# Minibinder mutations against a DUF481 domain-containing protein

The target is a DUF481 domain-containing protein from unclassified candidate division Zixibacteria.

Target sequence: MSKLQAISLTLLLLWALSLQAGELDFQQITNEISVYQNLFDDGGDAGQTLQIVSINSVKILTWFNVEFTYDFNRDLARKGKDDYYYELGVVKPVWRKISLNYQRVDGTFLEKPFNQIGVRYSF

Starting binder sequence: MKRLYDIIVLRLRRLRSGSGILDLLFSPVYGDEDEVDSVVRAYYYSGRRNNELTVVFVIPRDEDQ

The predicted pose of the binder on its target:
Amino acid sequence: MSKLQAISLTLLLLWALSLQAGELDFQQITNEISVYQNLFDDGGDAGQTLQIVSINSVKILTWFNVEFTYDFNRDLARKGKDDYYYELGVVKPVWRKISLNYQRVDGTFLEKPFNQIGVRYSF
Amino acid sequence: MKRLYDIIVLRLRRLRSGSGILDLLFSPVYGDEDEVDSVVRAYYYSGRRNNELTVVFVIPRDEDQ
Repeated sequence: MSKLQAISLTLLLLWALSLQAGELDFQQITNEISVYQNLFDDGGDAGQTLQIVSINSVKILTWFNVEFTYDFNRDLARKGKDDYYYELGVVKPVWRKISLNYQRVDGTFLEKPFNQIGVRYSF
Repeated sequence: MKRLYDIIVLRLRRLRSGSGILDLLFSPVYGDEDEVDSVVRAYYYSGRRNNELTVVFVIPRDEDQ
């Protein structure tokens, strides 16, 4: 199974889990499909792009959130390869408006995936 | 030439409700300038689509030339 297939199945599973009531609180931030006609400054044709953006958060009981971001771009003029970017992370509330944050990041313009750790302040 | 970098990110996201999230993120990255540049571009690319403001600090650990 390719990494793209695994990402797609993961997104489908998260969508399916959002249909279950009670134990999960699914918060859709953005789920968009766009088609662009790109133009240079002089109005010349710079190709067409299909873009899919999916940004969601799923609260797991009161323990933590699972967050994911997926941004996919395809050159419809067949001039380049598919381009993708994702973040898959966990956010753990620890005190008042402070949370610990971890995420893993990968994408076609990165030479290798990397991990991020940090803190979040919500307001 | 490869070396170890500390990449520190401040990222502010405003939600449609008007509330917000401020993330402070730390990523140690071992690589050359092209690899570090790709990581920095990833943060800015993500920010454009997620309604985020992003500031990135790149701090080399080693003085290897």

All structures here are computed rather than measured, and so is each outcome, which comes from comparing predicted interfaces.

## 1. G20->V/I21->S/L25->F

G20->V/I21->S/L25->F gives a poorer predicted binder than the starting design, which remains the parent sequence. All three positions lie on the binder's second strand. In the parent, G20 makes a backbone hydrogen bond with target F123, I21 rests against target R120 and L25 against target Q116. The variant cannot be placed reliably on the target, so its contacts offer no explanation.

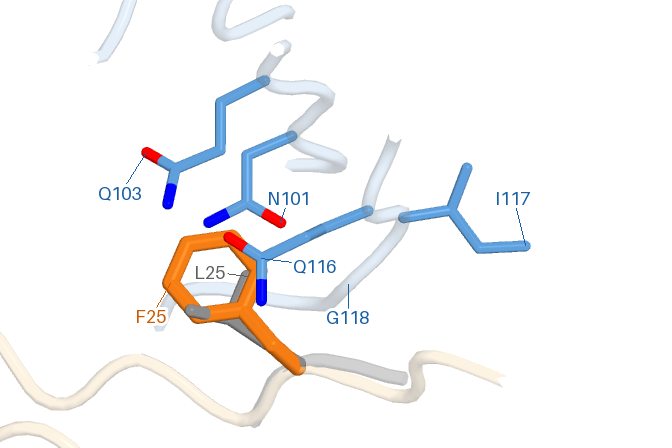
L25->F near target N101, Q103 and Q116, with the old side chain in gray, the new one in orange and target residues in blue. Dashes in these pictures mark polar contacts in a single prediction; the description keeps to bonds found in a majority of the models.

## 2. L53->E

L53->E makes a better predicted binder and is carried forward. Neither leucine nor glutamate at this position on the binder's third strand keeps a steady hold on the target. Elsewhere, binder E35 is no longer close to the like charge of target E111, while binder L24 and N50 stop packing against target V119 and I55, respectively. Less repulsion may contribute, but any effect appears to be indirect.

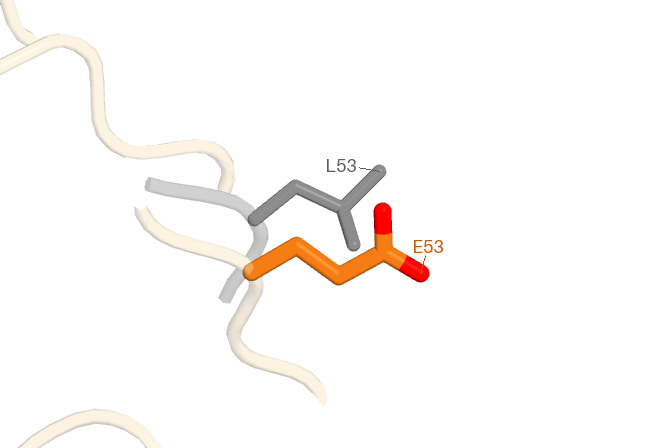
L53->E, with no target residue near enough to be drawn.

## 3. R16->P/L25->F/F26->L

With R16->P/L25->F/F26->L, the design is a poorer predicted binder, and the parent sequence stands. Proline removes the salt bridge from R16, in a binder loop, to target E32. On the second strand, F25 adds target Q103 to leucine's contacts with N101 and Q116, and L26 keeps the backbone bond to target I117. Binder E35 also loses its salt bridge to target K112. The lost charge pairs may outweigh the added packing, though the mutations are not tested separately.

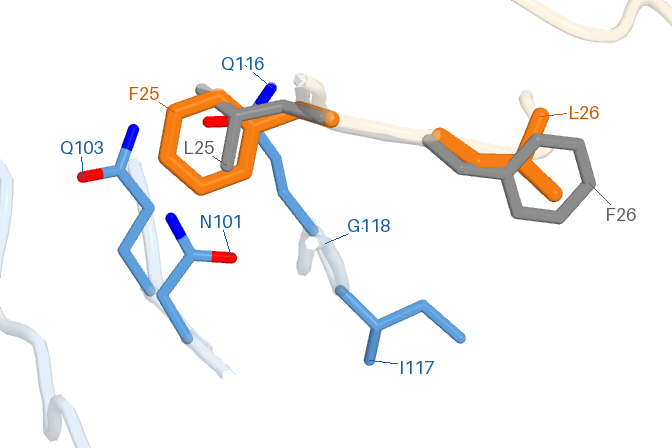
L25->F/F26->L beside target N101, Q103, Q116 and I117.

## 4. S19->K/L22->M

S19->K/L22->M is a poorer predicted binder than the parent sequence and is dropped. Both mutations fall on the binder's second strand. Lysine at 19 only grazes target F123, as serine does, and methionine at 22 retains the backbone hydrogen bond with target Y121. These unchanged contacts do not account for the result.

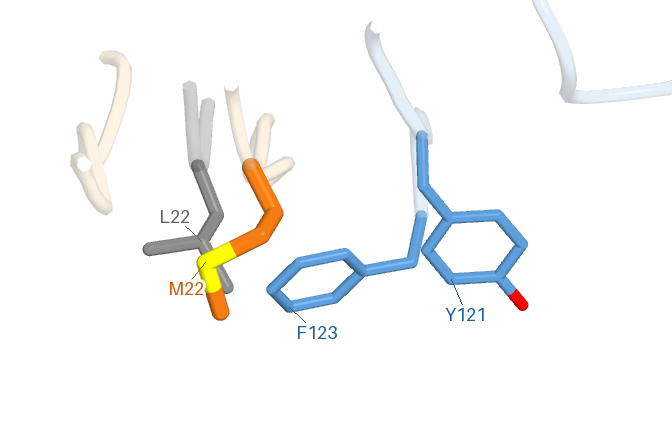
L22->M beside target Y121 and F123.

## 5. I21->S/L25->E

The pair I21->S/L25->E yields a poorer predicted binder and is not kept. Binder S21 still lies against target R120, with a smaller side chain. Binder E25 trades packing on target N101 and Q116 for a hydrogen bond to N101. The binder's helix gains hydrogen bonds to target D71, Y85 and E87 but loses the one to N73, and binder R11 loses its salt bridge with target E87. The new polar contacts may not compensate for the nonpolar surface removed from the strand.

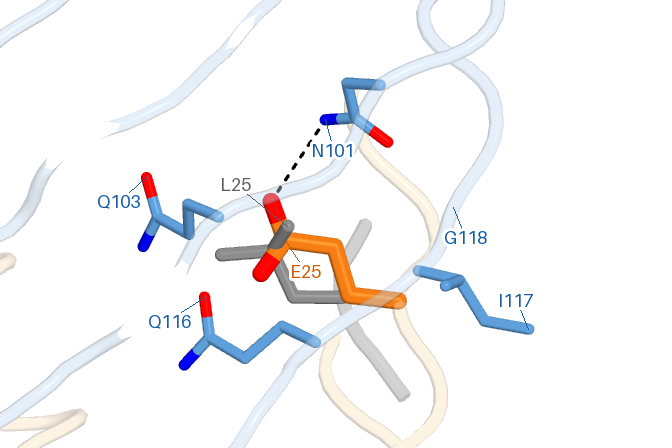
L25->E with target N101, Q103 and Q116.

## 6. Y30->E/Y45->E/S46->A

A poorer predicted binder results from Y30->E/Y45->E/S46->A, leaving the parent sequence unchanged. In the binder's helix, Y45 lies against target D71, Y85 and F109 and hydrogen bonds to N73, whereas E45 keeps only F109. Binder A46 still meets target Y85, and strand position 30 brushes target K112 either way. Reduced packing is a plausible cause, as is placing a carboxylate near acidic target D71, but no mutation is isolated.

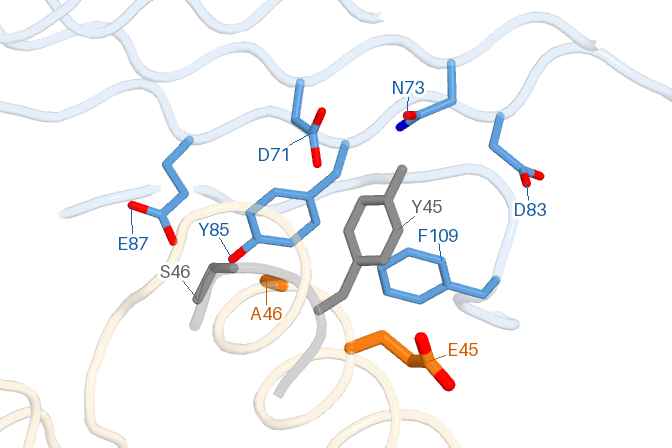
Y45->E/S46->A among target D71, N73, Y85, E87 and F109.

## 7. R13->M

R13->M alone makes a much poorer predicted binder and is discarded. In the parent, this arginine on the binder's first strand sits near the like charge of target R120, so a neutral replacement might look helpful. Yet the variant has no dependable placement on the target. The parent's contacts do not explain the loss, which shows that an apparent charge conflict is not enough reason to remove a residue.

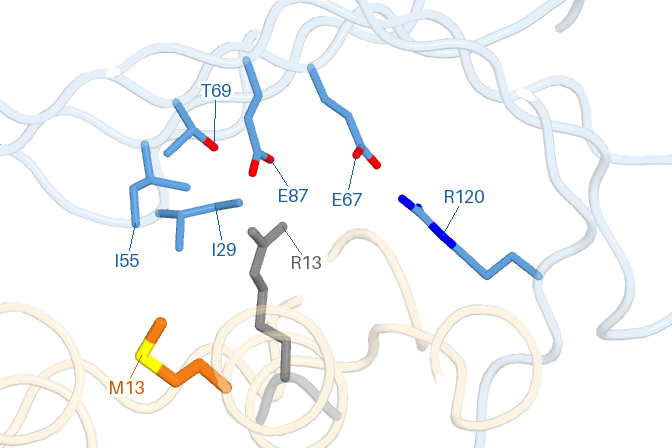
R13->M with target I55, E67, E87 and R120.

## 8. L25->K/F26->Y

The variant L25->K/F26->Y is a poorer predicted binder, so the parent sequence stays. Binder K25 hydrogen bonds to target Q103 and still lies against Q116, but gives up leucine's packing on N101. Binder Y26 keeps the backbone bond to target I117 and adds packing there. Meanwhile, binder D32 and E35 come close to acidic target E111. That repulsion, or the cost of partly burying a lysine, could offset the gains.

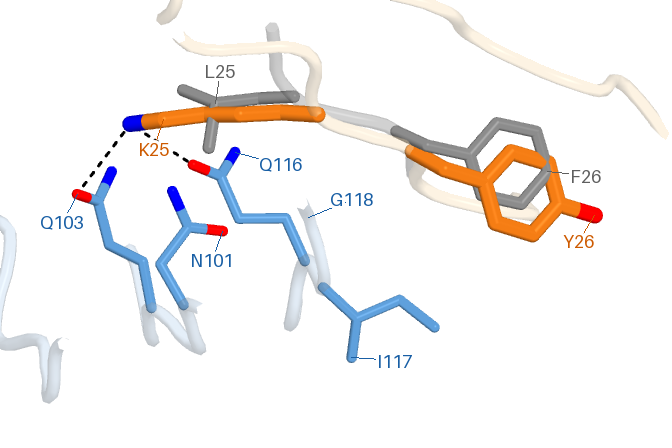
L25->K/F26->Y next to target N101, Q103, Q116 and I117.

## 9. L15->F/L24->Q/L25->Q

L15->F/L24->Q/L25->Q produces a far poorer predicted binder and is set aside. In the parent, L15 on the first strand touches target I29, L24 pairs its backbone with target V119, and L25 covers target N101 and Q116. The variant's position on the target is too uncertain for its contacts to be read. Adjacent glutamines may deprive the pairing strand of useful nonpolar surface, although the bulkier F15 could also be responsible.

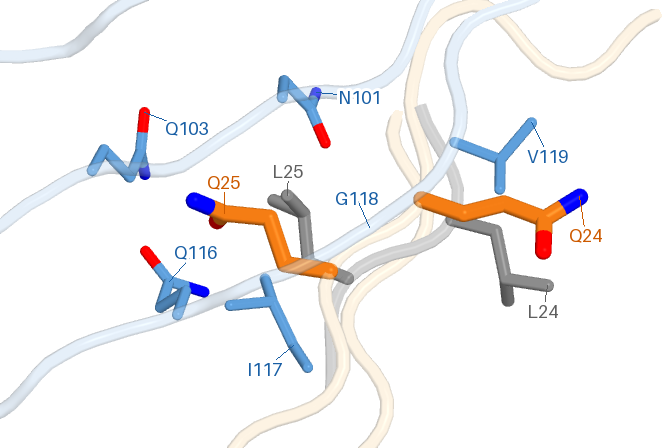
L24->Q/L25->Q, with the variant laid onto the earlier design's pose, near target N101, Q103, Q116 and V119.

## 10. L10->I/Y43->T

L10->I/Y43->T is about as good a predicted binder as the parent sequence, which is retained. Position 10 on the binder's first strand has no lasting target contact either way. In the helix, Y43 packs against target F114 and Q116 and hydrogen bonds to Q116, while the shorter threonine hardly reaches them. Elsewhere, binder Y45 and S46 gain hydrogen bonds to target D71 and E87, and binder R11 and E35 lose salt bridges. The ring at 43 seems dispensable, perhaps because other contacts compensate.

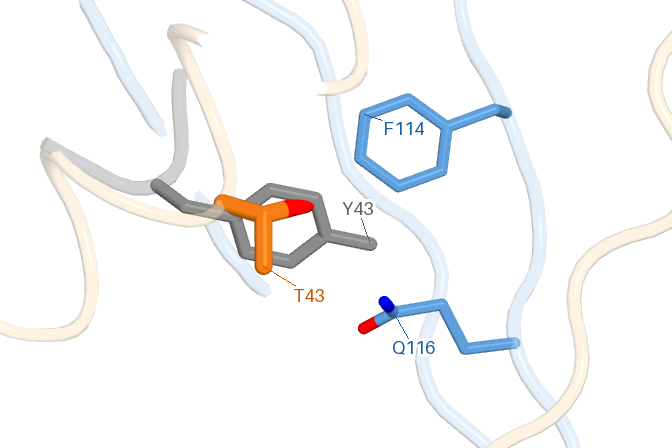
Y43->T beside target F114 and Q116.

## 11. L25->F/S27->D

Combining L25->F/S27->D gives a poorer predicted binder, and neither mutation is kept. Binder F25 again extends its packing to target Q103. Further along the strand, S27 hydrogen bonds to the backbone of target N115, whereas D27 only skims target F114, N115 and Q116. Aspartate lacks serine's hydroxyl donor, which may explain the missing bond. Packing of binder E35 on target E111 and binder A42 on target Y85 also disappears.

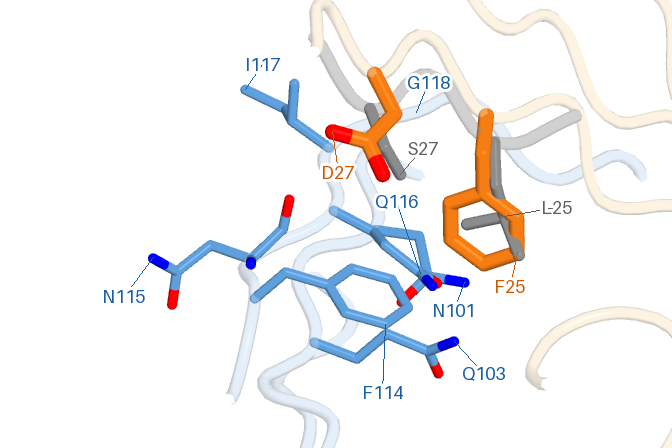
L25->F/S27->D with target N101, Q103, F114, N115 and Q116.

## 12. Y45->I/N50->R

Y45->I/N50->R is a better predicted binder and becomes the parent sequence. Both positions are in the binder's helix. I45 keeps only target F109 from tyrosine's contacts. N50 scarcely touches target E32, but R50 lies along target I55, T69 and Y85, hydrogen bonds to T69 and the Y85 backbone, and forms salt bridges with D71 and E87. A long side chain with a positive tip suits this mix of nonpolar and acidic residues. That is a likely source of the gain, though the two mutations are not separated.

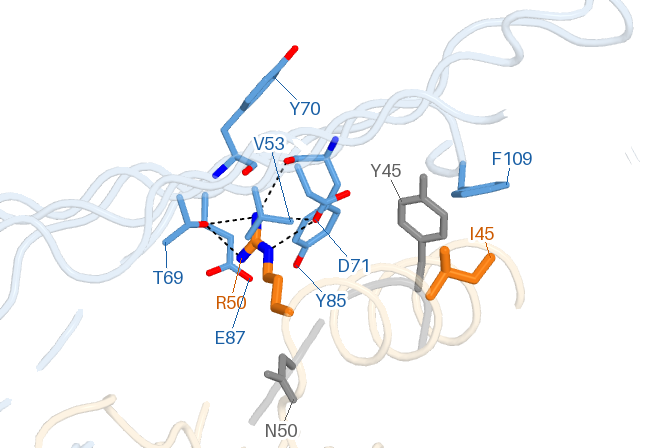
Y45->I/N50->R, with the old binder laid onto the new pose, among target T69, D71, Y85, E87 and F109.

## 13. G20->E

G20->E leaves the design a poorer predicted binder and is not adopted. On the binder's second strand, glutamate preserves the backbone hydrogen bond with target F123 and adds packing against it. Binder L15 gains contact with target I29, but binder R16 loses its salt bridge to target E32, and binder D23 no longer packs against target R120. Adding a side chain here may disturb the neighboring loop and strand.

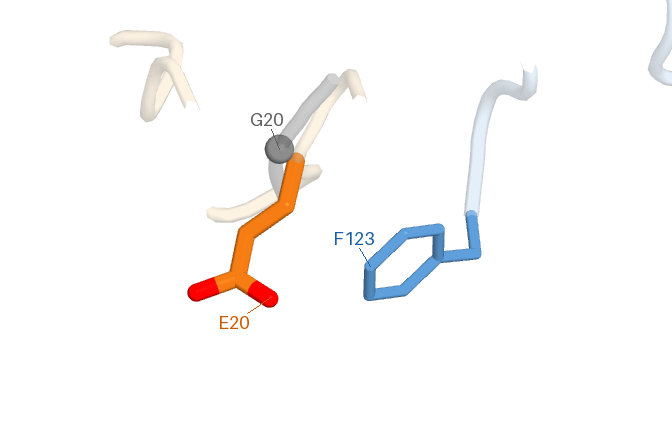
G20->E beside target F123.

## 14. L25->F/V39->I/Y43->I

With L25->F/V39->I/Y43->I, the design is a better predicted binder, and all three mutations pass into the parent sequence. Binder F25 spans target N101, Q103 and Q116, where this parent's leucine reaches only the glutamines. In the helix, I39 keeps valine's contacts with target L110 and F114, while I43 gives up tyrosine's hydrogen bonds to target Q103 and Q116 and makes only light contact. Binder R50 also gains packing on target V53.

Because L25->F also occurs in poorer variants, its value may depend on the accompanying mutations. Perhaps a smaller residue at 43 leaves room for the new ring, but no single mutation can be credited.

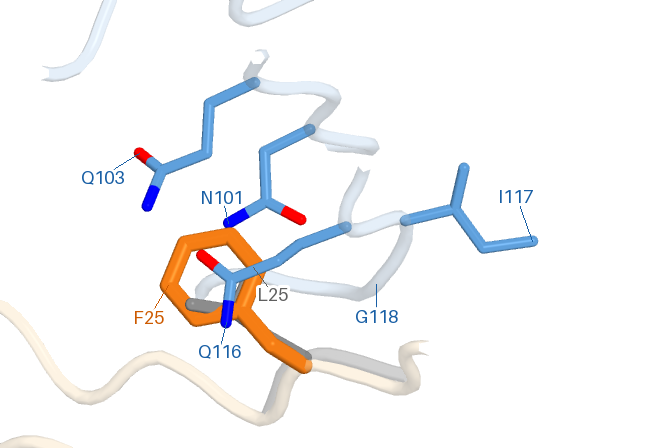
L25->F against target N101, Q103 and Q116.

## 15. L24->M/R41->Y/R50->E

L24->M/R41->Y/R50->E makes a poorer predicted binder, and the parent sequence is unchanged. Binder M24 keeps the backbone bond to target V119, and Y41 in the helix rests on target F109 as arginine does. E50, however, holds no steady contact, losing all of arginine's packing, hydrogen bonds and salt bridges. Charge reversal near target D71 and E87 is the most plausible cause, although the other mutations may contribute.

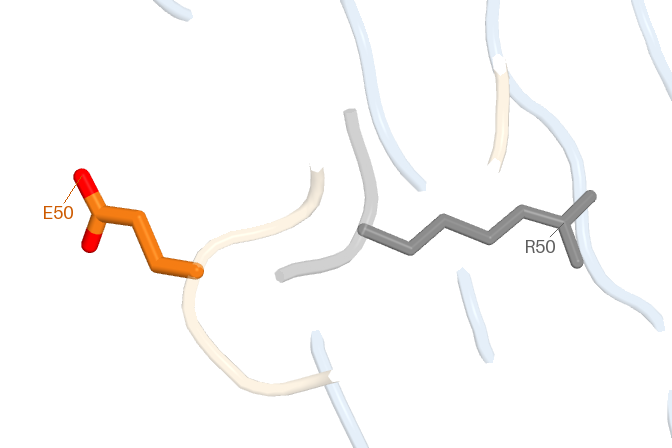
R50->E, with the old binder laid onto the new pose and no target residue near enough to be drawn.

## 16. V29->L/R49->S

A much poorer predicted binder comes from V29->L/R49->S, which is dropped. In the binder's helix, R49 packs against target Q51, D71 and N73, forms salt bridges with D71 and D83, and hydrogen bonds to N73. Serine manages only a hydrogen bond to target D71. On the second strand, position 29 shifts from target F114 to K112, and binder S27 also loses its packing on F114. Both the lost charge pairing and the reduced cover of that aromatic ring could matter.

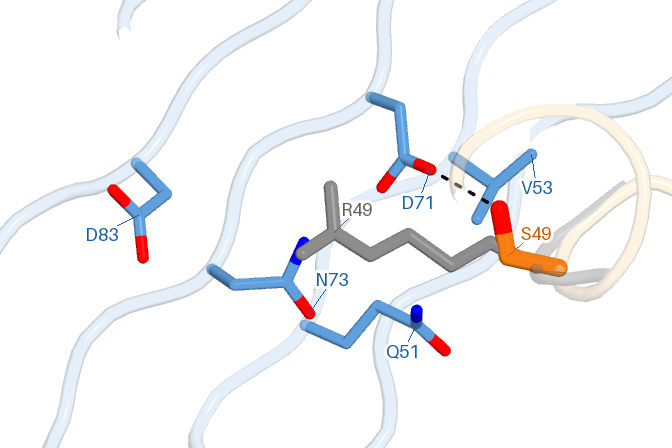
R49->S among target Q51, V53, D71, N73 and D83.

## 17. R13->W/E35->K

R13->W/E35->K is a far poorer predicted binder and is not carried forward. In this parent, R13 packs against target I55 and forms a salt bridge with E67, despite nearby R120. Tryptophan touches target I29 and I55 but cannot replace the charge pair. In the helix, K35 ends the charge conflict with target E111 but finds no steady contact. The result agrees with R13->M in suggesting a need for arginine at 13, though E35->K may share the blame.

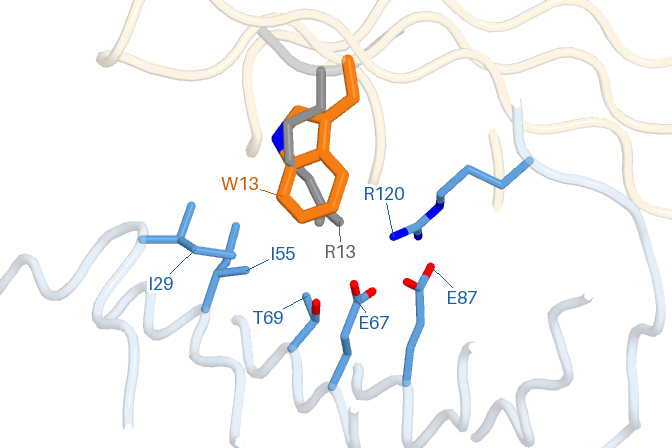
R13->W with target I29, I55, E67 and R120.

## Final design and what the predictions favor

The best design is variant 14, which carries L25->F/V39->I/Y43->I/Y45->I/N50->R/L53->E relative to the start. It is a far better predicted binder than the starting design, and its interface is modelled with confidence.

Final binder sequence: MKRLYDIIVLRLRRLRSGSGILDLFFSPVYGDEDEVDSIVRAIYISGRRRNEETVVFVIPRDEDQ

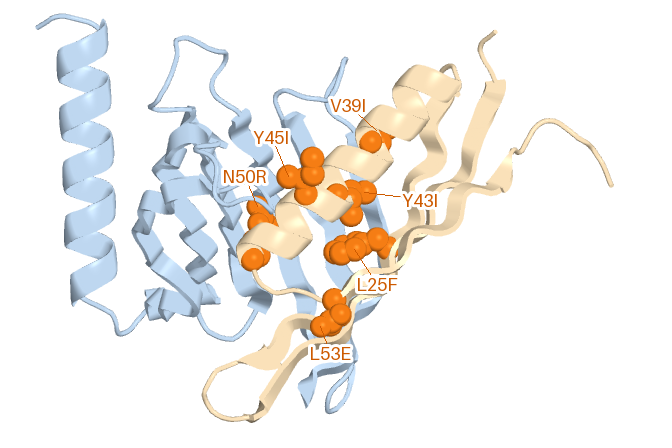
The whole final complex, with the target in pale blue, the binder in pale orange and side chains that differ from the start as orange spheres.

The predictions favor a binder strand whose positions 20, 22, 24 and 26 pair through the backbone with target F123, Y121, V119 and I117. Along it, they favor glycine at 20, serine at 27 to bond with the target N115 backbone, and a nonpolar residue at 25 over target N101, Q103 and Q116. Phenylalanine at 25 is part of an improvement only alongside I39 and I43. In the helix, aliphatic side chains at 39, 42 and 45 suit target F109, L110 and F114. Away from the interface, glutamate is preferred to leucine at binder position 53.

The predictions also favor arginines reaching the target's acidic residues: binder R13 to E67, R49 to D71 and D83, and R50 to D71 and E87. The changes they argue against, mostly seen in combination, are replacing those arginines, putting a charged or polar side chain at 25, and adding bulk at 20.